The nanobody in this study covered a largely loop-built surface of a ricin B lectin domain-containing protein from Tulosesus angulatus, where aliphatic and aromatic side chains lay among asparagines and accessible backbone. All structures and outcomes were computed, and every statement about binding rests on a prediction rather than a measurement.

Target sequence: MGFNDPQVIKNIAFGNRVADLKADEINAPVIGWTFNGGANQQWTLEPEHGKEYKISTTADGNVVYVSSKDPAAGDNLTVGGESSVYTVQEYNGFYHLAPPNSISIDAEDGTILYWTLSNAANGTKITLKPANNTVNQLWALNAA

Starting nanobody: EVQLVESGGGLVQAGGSLRLSCVASGIDDSNLVMAWYRQPPGNERDWVATIFQDLHMLADSVKGRFTVSRDNAKNTLYLQMNSLEPEDTATYYCWDIEREIWGQGTLVTVSS

Backbone model:
């Protein structure tokens, strides 16, 4: 079952904070921002294999993709012309989002990385962090 | 209809403890994501804690002093506040994150 409509990606820990493209900042980070319904808060989940999706939005009329080249703990999420596939893993009606090769993070500890919003302040960058059983790594996907 | 009612606020001396309750009605608690926020006088609401299933998270400013828990049988969310400081003075709100419903708030005043 796919996500046929654009999605708002809402952080469960902080409620009204959603994934938002800050396209005019250097490296175009994905941040947490108060929901406003703008196009930069609407994400297309393009199915690939199994539970894997390419995730994109629009910037100045162009489709841009979330990318995590060689994902590592602490990395910011950014967009660009290259895409990555992300595993969208359900947990009790909400979702964890994991980067490409989600098990390929620091191989020594075997930790899965998740999209994580560390605090509620608008403009906080969404980063990849090891799974830690906290609600700030859990996201609702709501059709826009 | 979901309704949230907070209670347990009051005046307490610095170093003291207080337990806040939030009773939720009209909720199917299998997917209940609940949070505590607080609004200090003259300031915006600040996030304090969130709980969902076996997962919880507390703001750095209250870690080690506050704990969050819930009683599913009573459909009640708790915030245990220990080692209270004057900076903890605020109106505390319970919030249903998915339904975006706030309670009316309960005032906590911590005197020095």
């Amino acid at each position: 079952m796919g996500f046929n409509d654009p999605q708002v990606i809402k952080n469960i820990a902080f409620g009204n904070r959603v994934a938002d493209l800050k396209a005019d900042e250097i490296n175009a980070p994905v941040i947490g921002w108060t929901f406003n319904g703008g196009a930069n808060q609407q994400w297309t989940l393009e199915p690939e294999h199994g539970k894997e999706y390419k995730i994109s939005t629009t910037a100045d009329g162009n489709v841009v993709y979330v990318s995590s080249k060689d994902p590592a703990a602490g990395d910011n999420l950014t967009v660009g012309g290259e895409s990555s596939v992300y595993t969208v893993q359900e947990y009790n009606g909400f979702y964890h989002l994991a980067p490409p090769n989600s098990i390929s993070i620091d191989a020594e500890d075997g930790t899965i990385l998740y999209w994580t919003l560390s605090n509620a302040a608008n403009g906080t960058k969404i980063t990849l962090k090891p799974a830690n059983n906290t609600v700030n790594q859990l996201w609702a996907l709501n059709a826009a | 209809e979901v309704q949230l009612v907070e209670s347990g606020g009051g005046l307490v001396q610095a170093g003291g403890s207080l337990r806040l309750s939030c009773v939720a009605s009209g909720i199917d608690d299998s997917n209940l994501v609940m949070a505590w926020y607080r609004q200090p006088p003259g300031n915006e609401r600040d996030w304090v804690a969130t709980i969902f299933q076996d997962l919880h998270m507390l703001a750095d400013s209250v870690k080690g002093r506050f704990t969050v828990s819930r009683d599913n049988a009573k459909n009640t969310l708790y915030l245990q506040m220990n080692s209270l400081e004057p900076e903890d003075t605020a109106t505390y709100y319970c919030w249903d994150i998915e339904r975006e419903i706030w309670g009316q708030g309960t005032l906590v005043t911590v005197s020095s």

Numbering is sequential along each chain, not by an antibody scheme. In the starting model, binder Y37, W47 and T50 hydrogen-bonded to the backbone of target A13 and F14, and binder E100 formed a salt bridge with target K10. Each design below carried replacements in the nanobody and was compared with the incumbent, the best design up to that point.

L55->D, in CDR2, was predicted to bind more weakly. The leucine had rested against target N133 and V135, whereas the aspartate variant could not be placed reliably. A short, charged side chain was probably a poor substitute for a nonpolar surface beside valine.

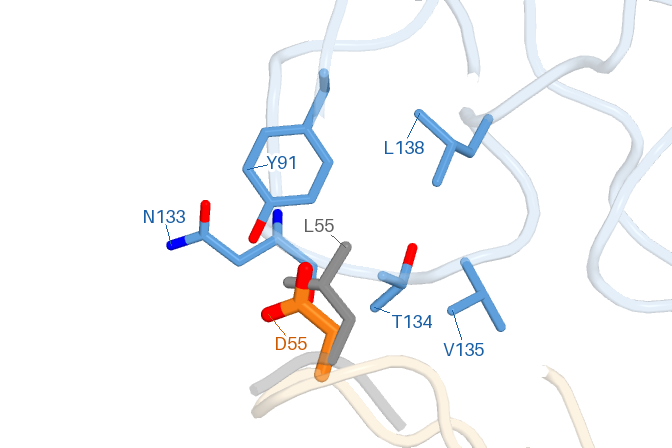
L55->D, overlaid on the incumbent's pose near target N133 and V135, with the old side chain gray, the new one orange and target residues blue. Dashes in these pictures mark polar contacts in a single prediction; the text follows the consensus of the predictions, so the two can differ.

F52->M with H56->Y, both in CDR2, was disfavored by the calculation. Binder F52 had lain among target Y91, N92, F94 and L138, while H56 had no persistent contact. The variant gave no trustworthy pose. Loss of the aromatic ring was a plausible cause, but this pair could not establish it.

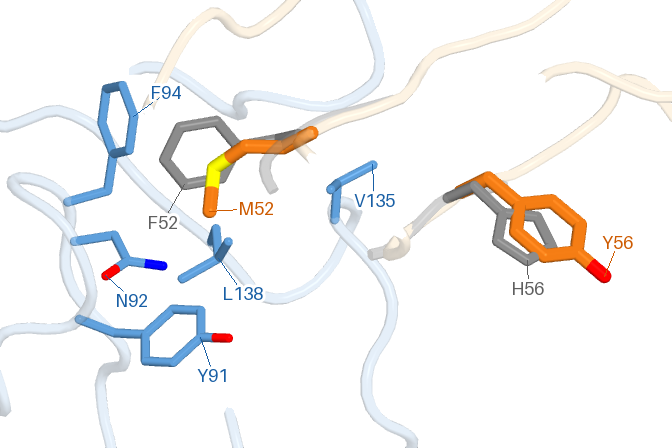
F52->M and H56->Y with target Y91, N92, F94, V135 and L138.

V33->W, in CDR1, made the nanobody less likely to bind, by the model. The valine had fitted against target I12 and F94, and with tryptophan the binding geometry became uncertain. The large indole may have overfilled a space suited to a small hydrophobic group.

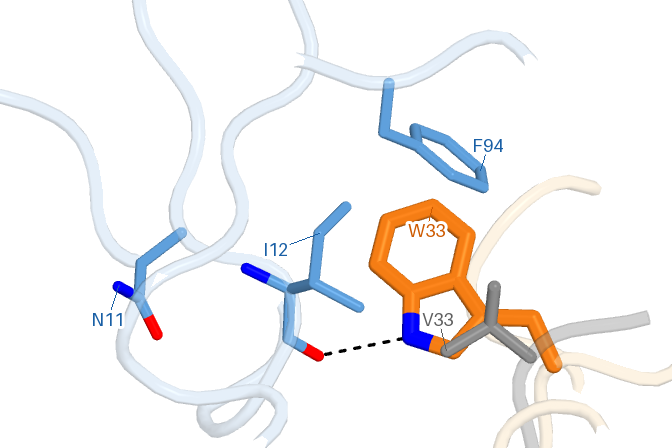
V33->W beside target N11, I12 and F94.

D54->E, in CDR2, left predicted binding about the same. Neither acid touched the target consistently, so lengthening the side chain had little to act on. Binder M57 gained a contact with target V135, without evident benefit.

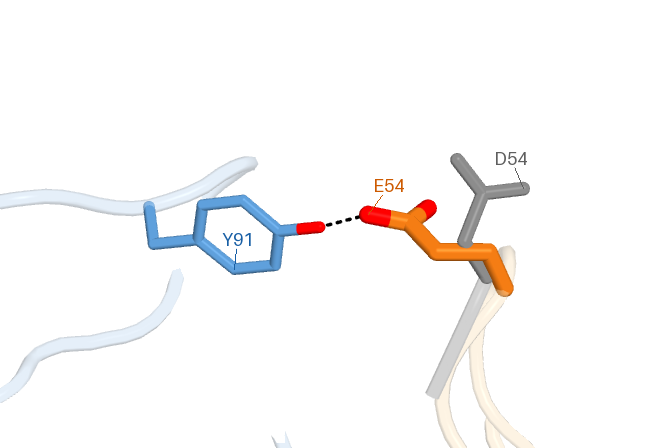
D54->E with target Y91.

L55->F combined with the CDR3 replacement E98->H was predicted to bind more weakly. Binder L55 had contacted target N133 and V135, and binder E98 had contacted target F94. The variant had no dependable pose, and the loss could not be assigned to either new ring.

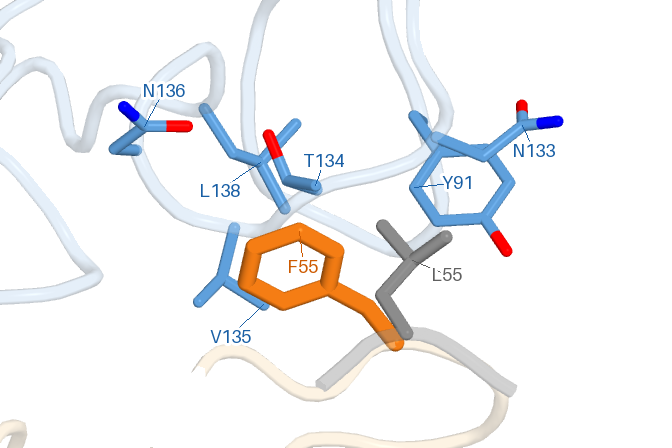
L55->F, overlaid on the incumbent's pose, near target N133, V135 and L138.

E98->M was favored by the calculation and became the incumbent. Methionine lay against target F94 as glutamate had, and binder M57 picked up target V135. That added contact had also appeared with D54->E to no effect, so the likelier explanation was chemical: a flexible, nonpolar chain suits a phenyl ring better than a carboxylate, which is costly to shield from water.

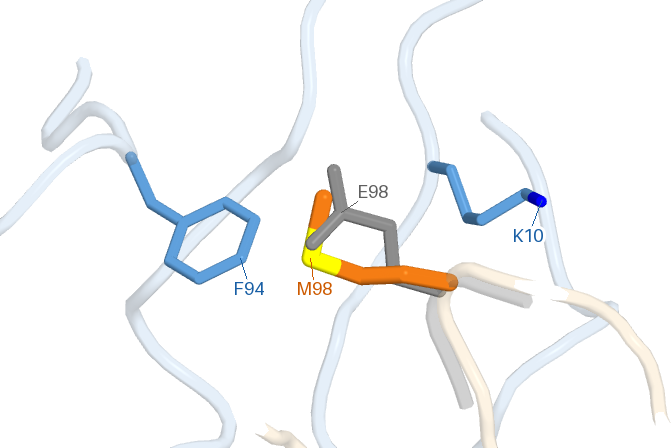
E98->M with target K10 and F94.

N31->R in CDR1, together with F52->G, was far less likely to bind, by the model. Binder N31 had only grazed target N92 and F94, but F52 had been nestled among target I12, N92, F94 and L138. No reliable pose emerged. Glycine would be expected to leave a cavity there and loosen the loop, although the arginine may also have contributed.

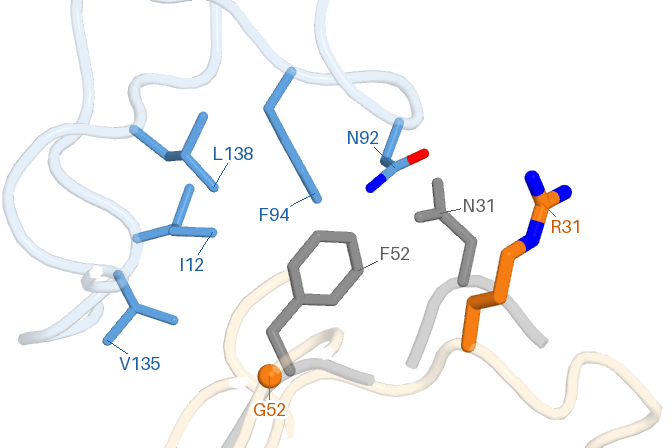
N31->R and F52->G, overlaid on the incumbent's pose, near target I12, N92, F94 and L138.

D54->E, now in the M98 background, was again neither favored nor disfavored by the calculation. Both side chains stayed out of regular contact with the target, consistent with a position facing solvent.

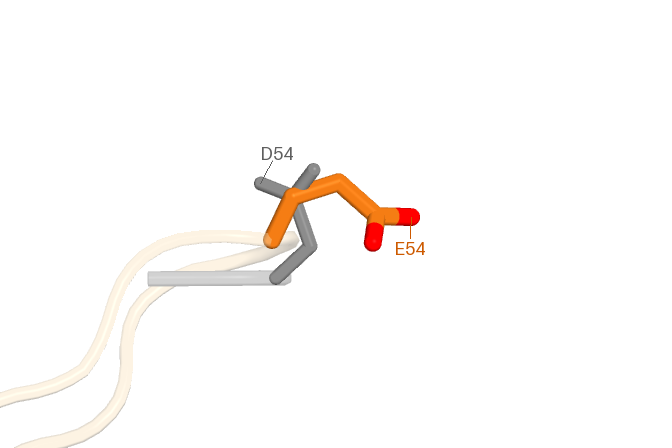
D54->E, with no target residue near enough to be drawn.

H56->Y with M98->W was predicted to bind much more weakly. Histidine had brushed target V135, and tyrosine brushed target T134 as well. Tryptophan kept methionine's contact with target F94 and also reached target A140. The contacts did not explain the loss, and touching more of the target had brought no advantage.

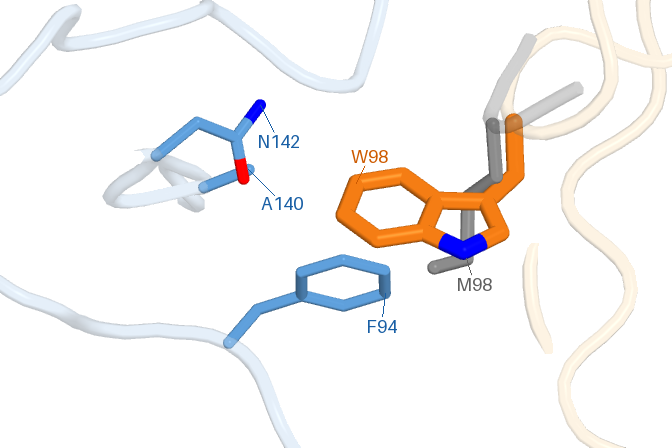
M98->W with target F94, A140 and N142.

H56->Y alone made little difference to predicted binding. Tyrosine again skimmed target T134 and V135, and binder M57 lost its contact with target V135. This tolerance pointed to tryptophan as the main liability in the preceding pair, perhaps because its rigid bulk fitted beside target F94 less well than methionine.

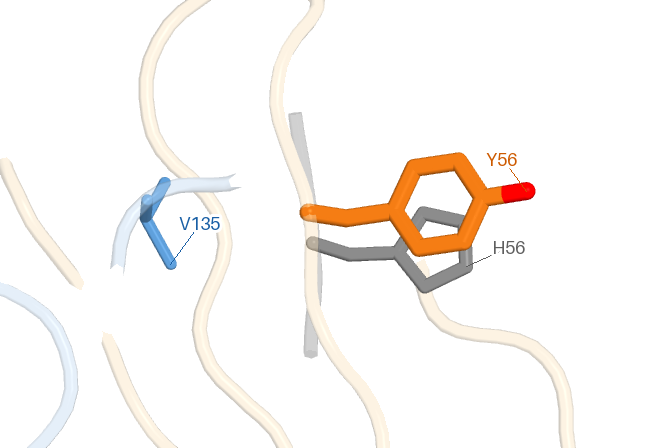
H56->Y beside target V135.

I97->V, in CDR3, was predicted to bind more tightly and joined M98 in the incumbent. Isoleucine had touched target I12 and G15, while valine retained only I12. Trimming a methyl group may have eased crowding against the target loop, though the contacts alone did not account for the gain.

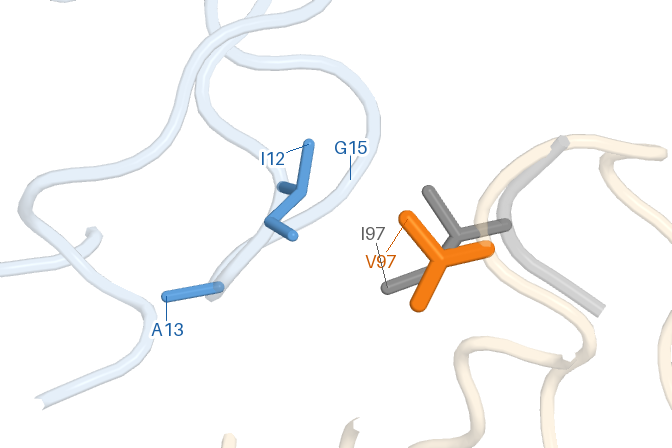
I97->V with target I12, A13 and G15.

F52->M with D54->E was strongly disfavored by the calculation. Methionine kept target Y91, F94 and L138 but gave up target I12 and N92, and binder position 54 remained uninvolved. Contact with target N92 was gained by binder N31 and lost by binder Q53. Since D54->E had been neutral in earlier backgrounds, the methionine was the likely cause.

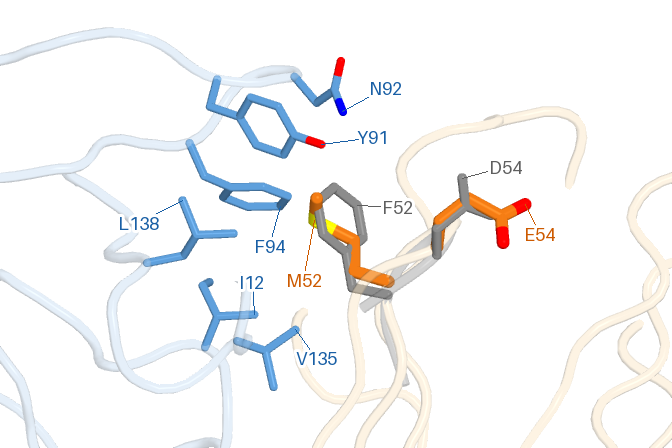
F52->M and D54->E with target I12, Y91, N92, F94 and L138.

Q53->L, in CDR2, was about as likely to bind as the incumbent, by the model. Leucine still lay against target N92 but could not form glutamine's hydrogen bond to it, and binder L55 gained a contact with target T134. Either the bond was worth little or the new packing offset its loss.

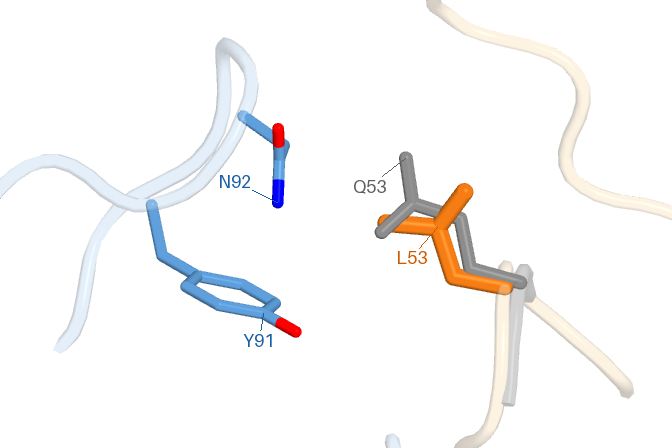
Q53->L with target Y91 and N92.

T50->S with F52->K, both in CDR2, was predicted to bind far more weakly. Binder T50 had hydrogen-bonded to the backbone of target A13 and touched target A13 and V135, while F52 had occupied its largely hydrophobic site. The variant could not be positioned with confidence. Serine keeps a hydroxyl but lacks threonine's methyl, and lysine would bring a charge among nonpolar groups; their effects were not separated.

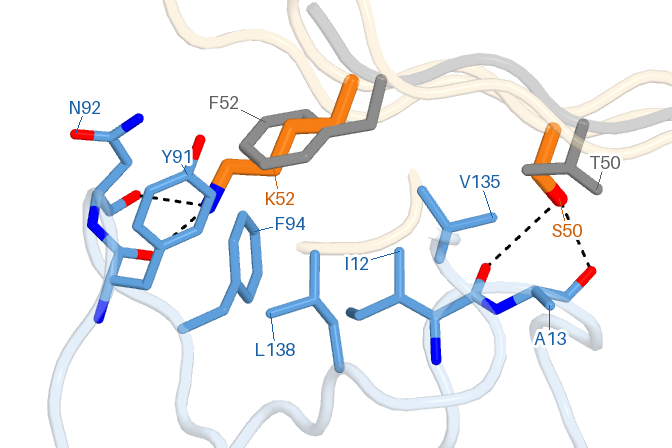
T50->S and F52->K with target I12, A13, Y91, F94, V135 and L138.

F52->M on its own was much less likely to bind, by the model. Methionine reached the same target residues as phenylalanine: I12, Y91, N92, F94 and L138. The difference presumably lay in the quality of packing, since a flat, rigid ring can meet aromatic neighbors over a broader face than a thin, flexible chain.

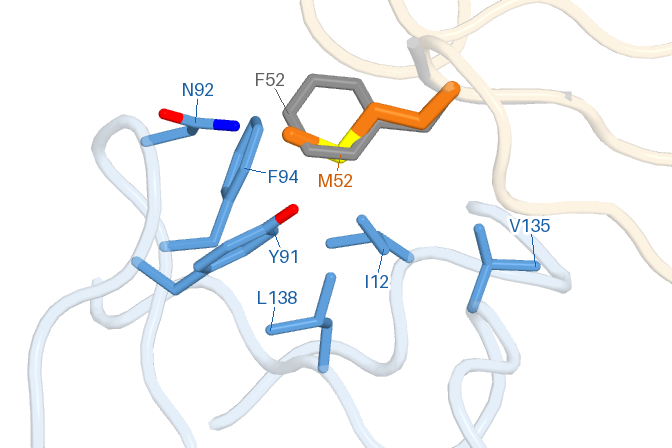
F52->M among target I12, Y91, N92, F94 and L138.

M57->L in CDR2 with W95->F in CDR3 was favored by the calculation, and both replacements were carried forward. Methionine had touched target V135 and N136; leucine kept N136 and exchanged V135 for target F14 and T134. Tryptophan had made only slight contact with target G15, and phenylalanine made no lasting contact. A better fit of the branched leucine and relief of bulk at binder position 95 were both possible, and neither replacement was tested alone.

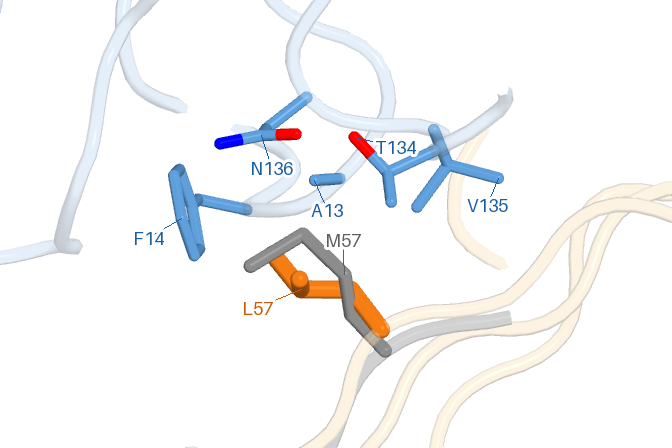
M57->L with target F14, T134, V135 and N136.

T50->P left predicted binding essentially unchanged and was not retained. Proline kept the packing against target A13 and V135 but lacked threonine's hydrogen bond, and the bonds from binder Y37 and W47 to the target backbone also disappeared. Meanwhile, binder L55 gained target V135 and L138, and binder M98 gained target I12. Added nonpolar contact may have balanced the lost polar interactions.

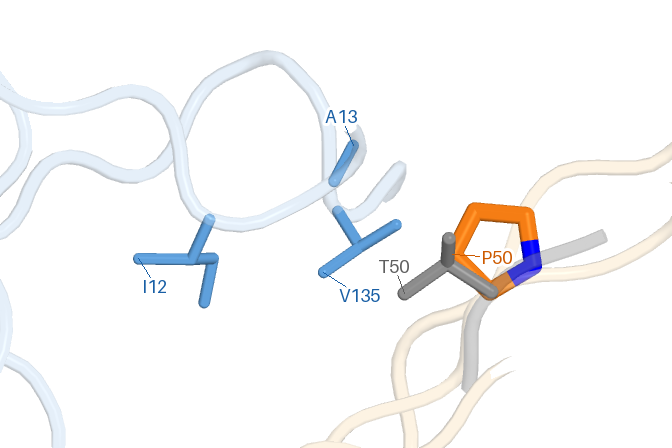
T50->P with target I12, A13 and V135.

F52->M, in the background containing L57 and F95, was predicted to bind more weakly. Methionine held only target Y91 and F94, losing target I12, N92 and L138. The model's preference for phenylalanine thus persisted after changes elsewhere in the interface.

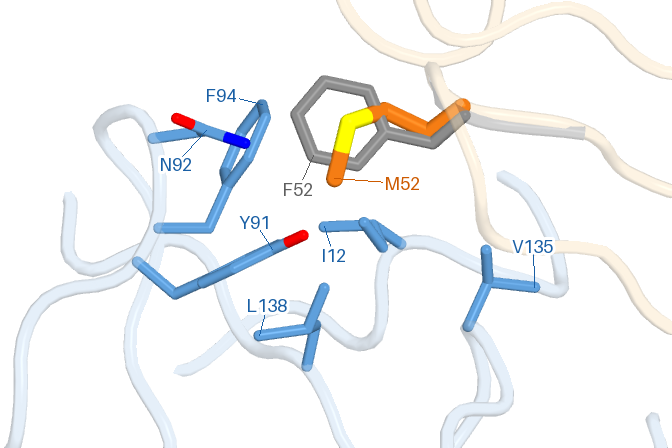
F52->M with target I12, Y91, N92, F94 and L138.

The best design overall carried M57->L, W95->F, I97->V and E98->M. It had a confidently modelled interface and was predicted to bind far more tightly than the starting nanobody.

Final nanobody: EVQLVESGGGLVQAGGSLRLSCVASGIDDSNLVMAWYRQPPGNERDWVATIFQDLHLLADSVKGRFTVSRDNAKNTLYLQMNSLEPEDTATYYCFDVMREIWGQGTLVTVSS

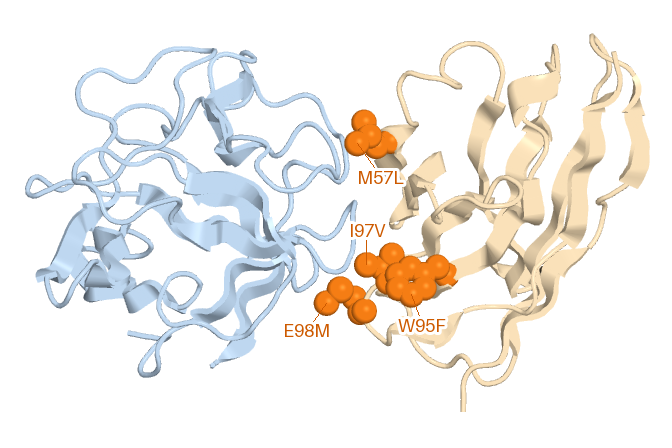
The final complex, with the target pale blue, the binder pale orange and side chains that differ from the start shown as orange spheres.

The predictions favored a binder that covered the hydrophobic surface around target I12, Y91, F94 and L138 with closely fitting nonpolar side chains. The clearest preference was for phenylalanine at binder position 52, where every design with a replacement was disfavored. Around it, the model preferred compact valines at binder positions 33 and 97, methionine at 98 against target F94, and leucine at 55 beside target N133. Leucine at 57, reaching target F14, was favored jointly with phenylalanine at 95.

Polar contacts accompanied this core: binder Y37, W47 and T50 bonded to the target backbone, binder Q53 to target N92, and binder E100 paired with target K10. The hydrogen bonds could be traded for packing without predicted gain, and the salt bridge was never tested. Binder positions 54 and 56 tolerated the single replacements tried. The calculations argued against an acid at binder position 55 or 98, tryptophan at 33 and probably at 98, and any of the tested substitutes for the ring at 52.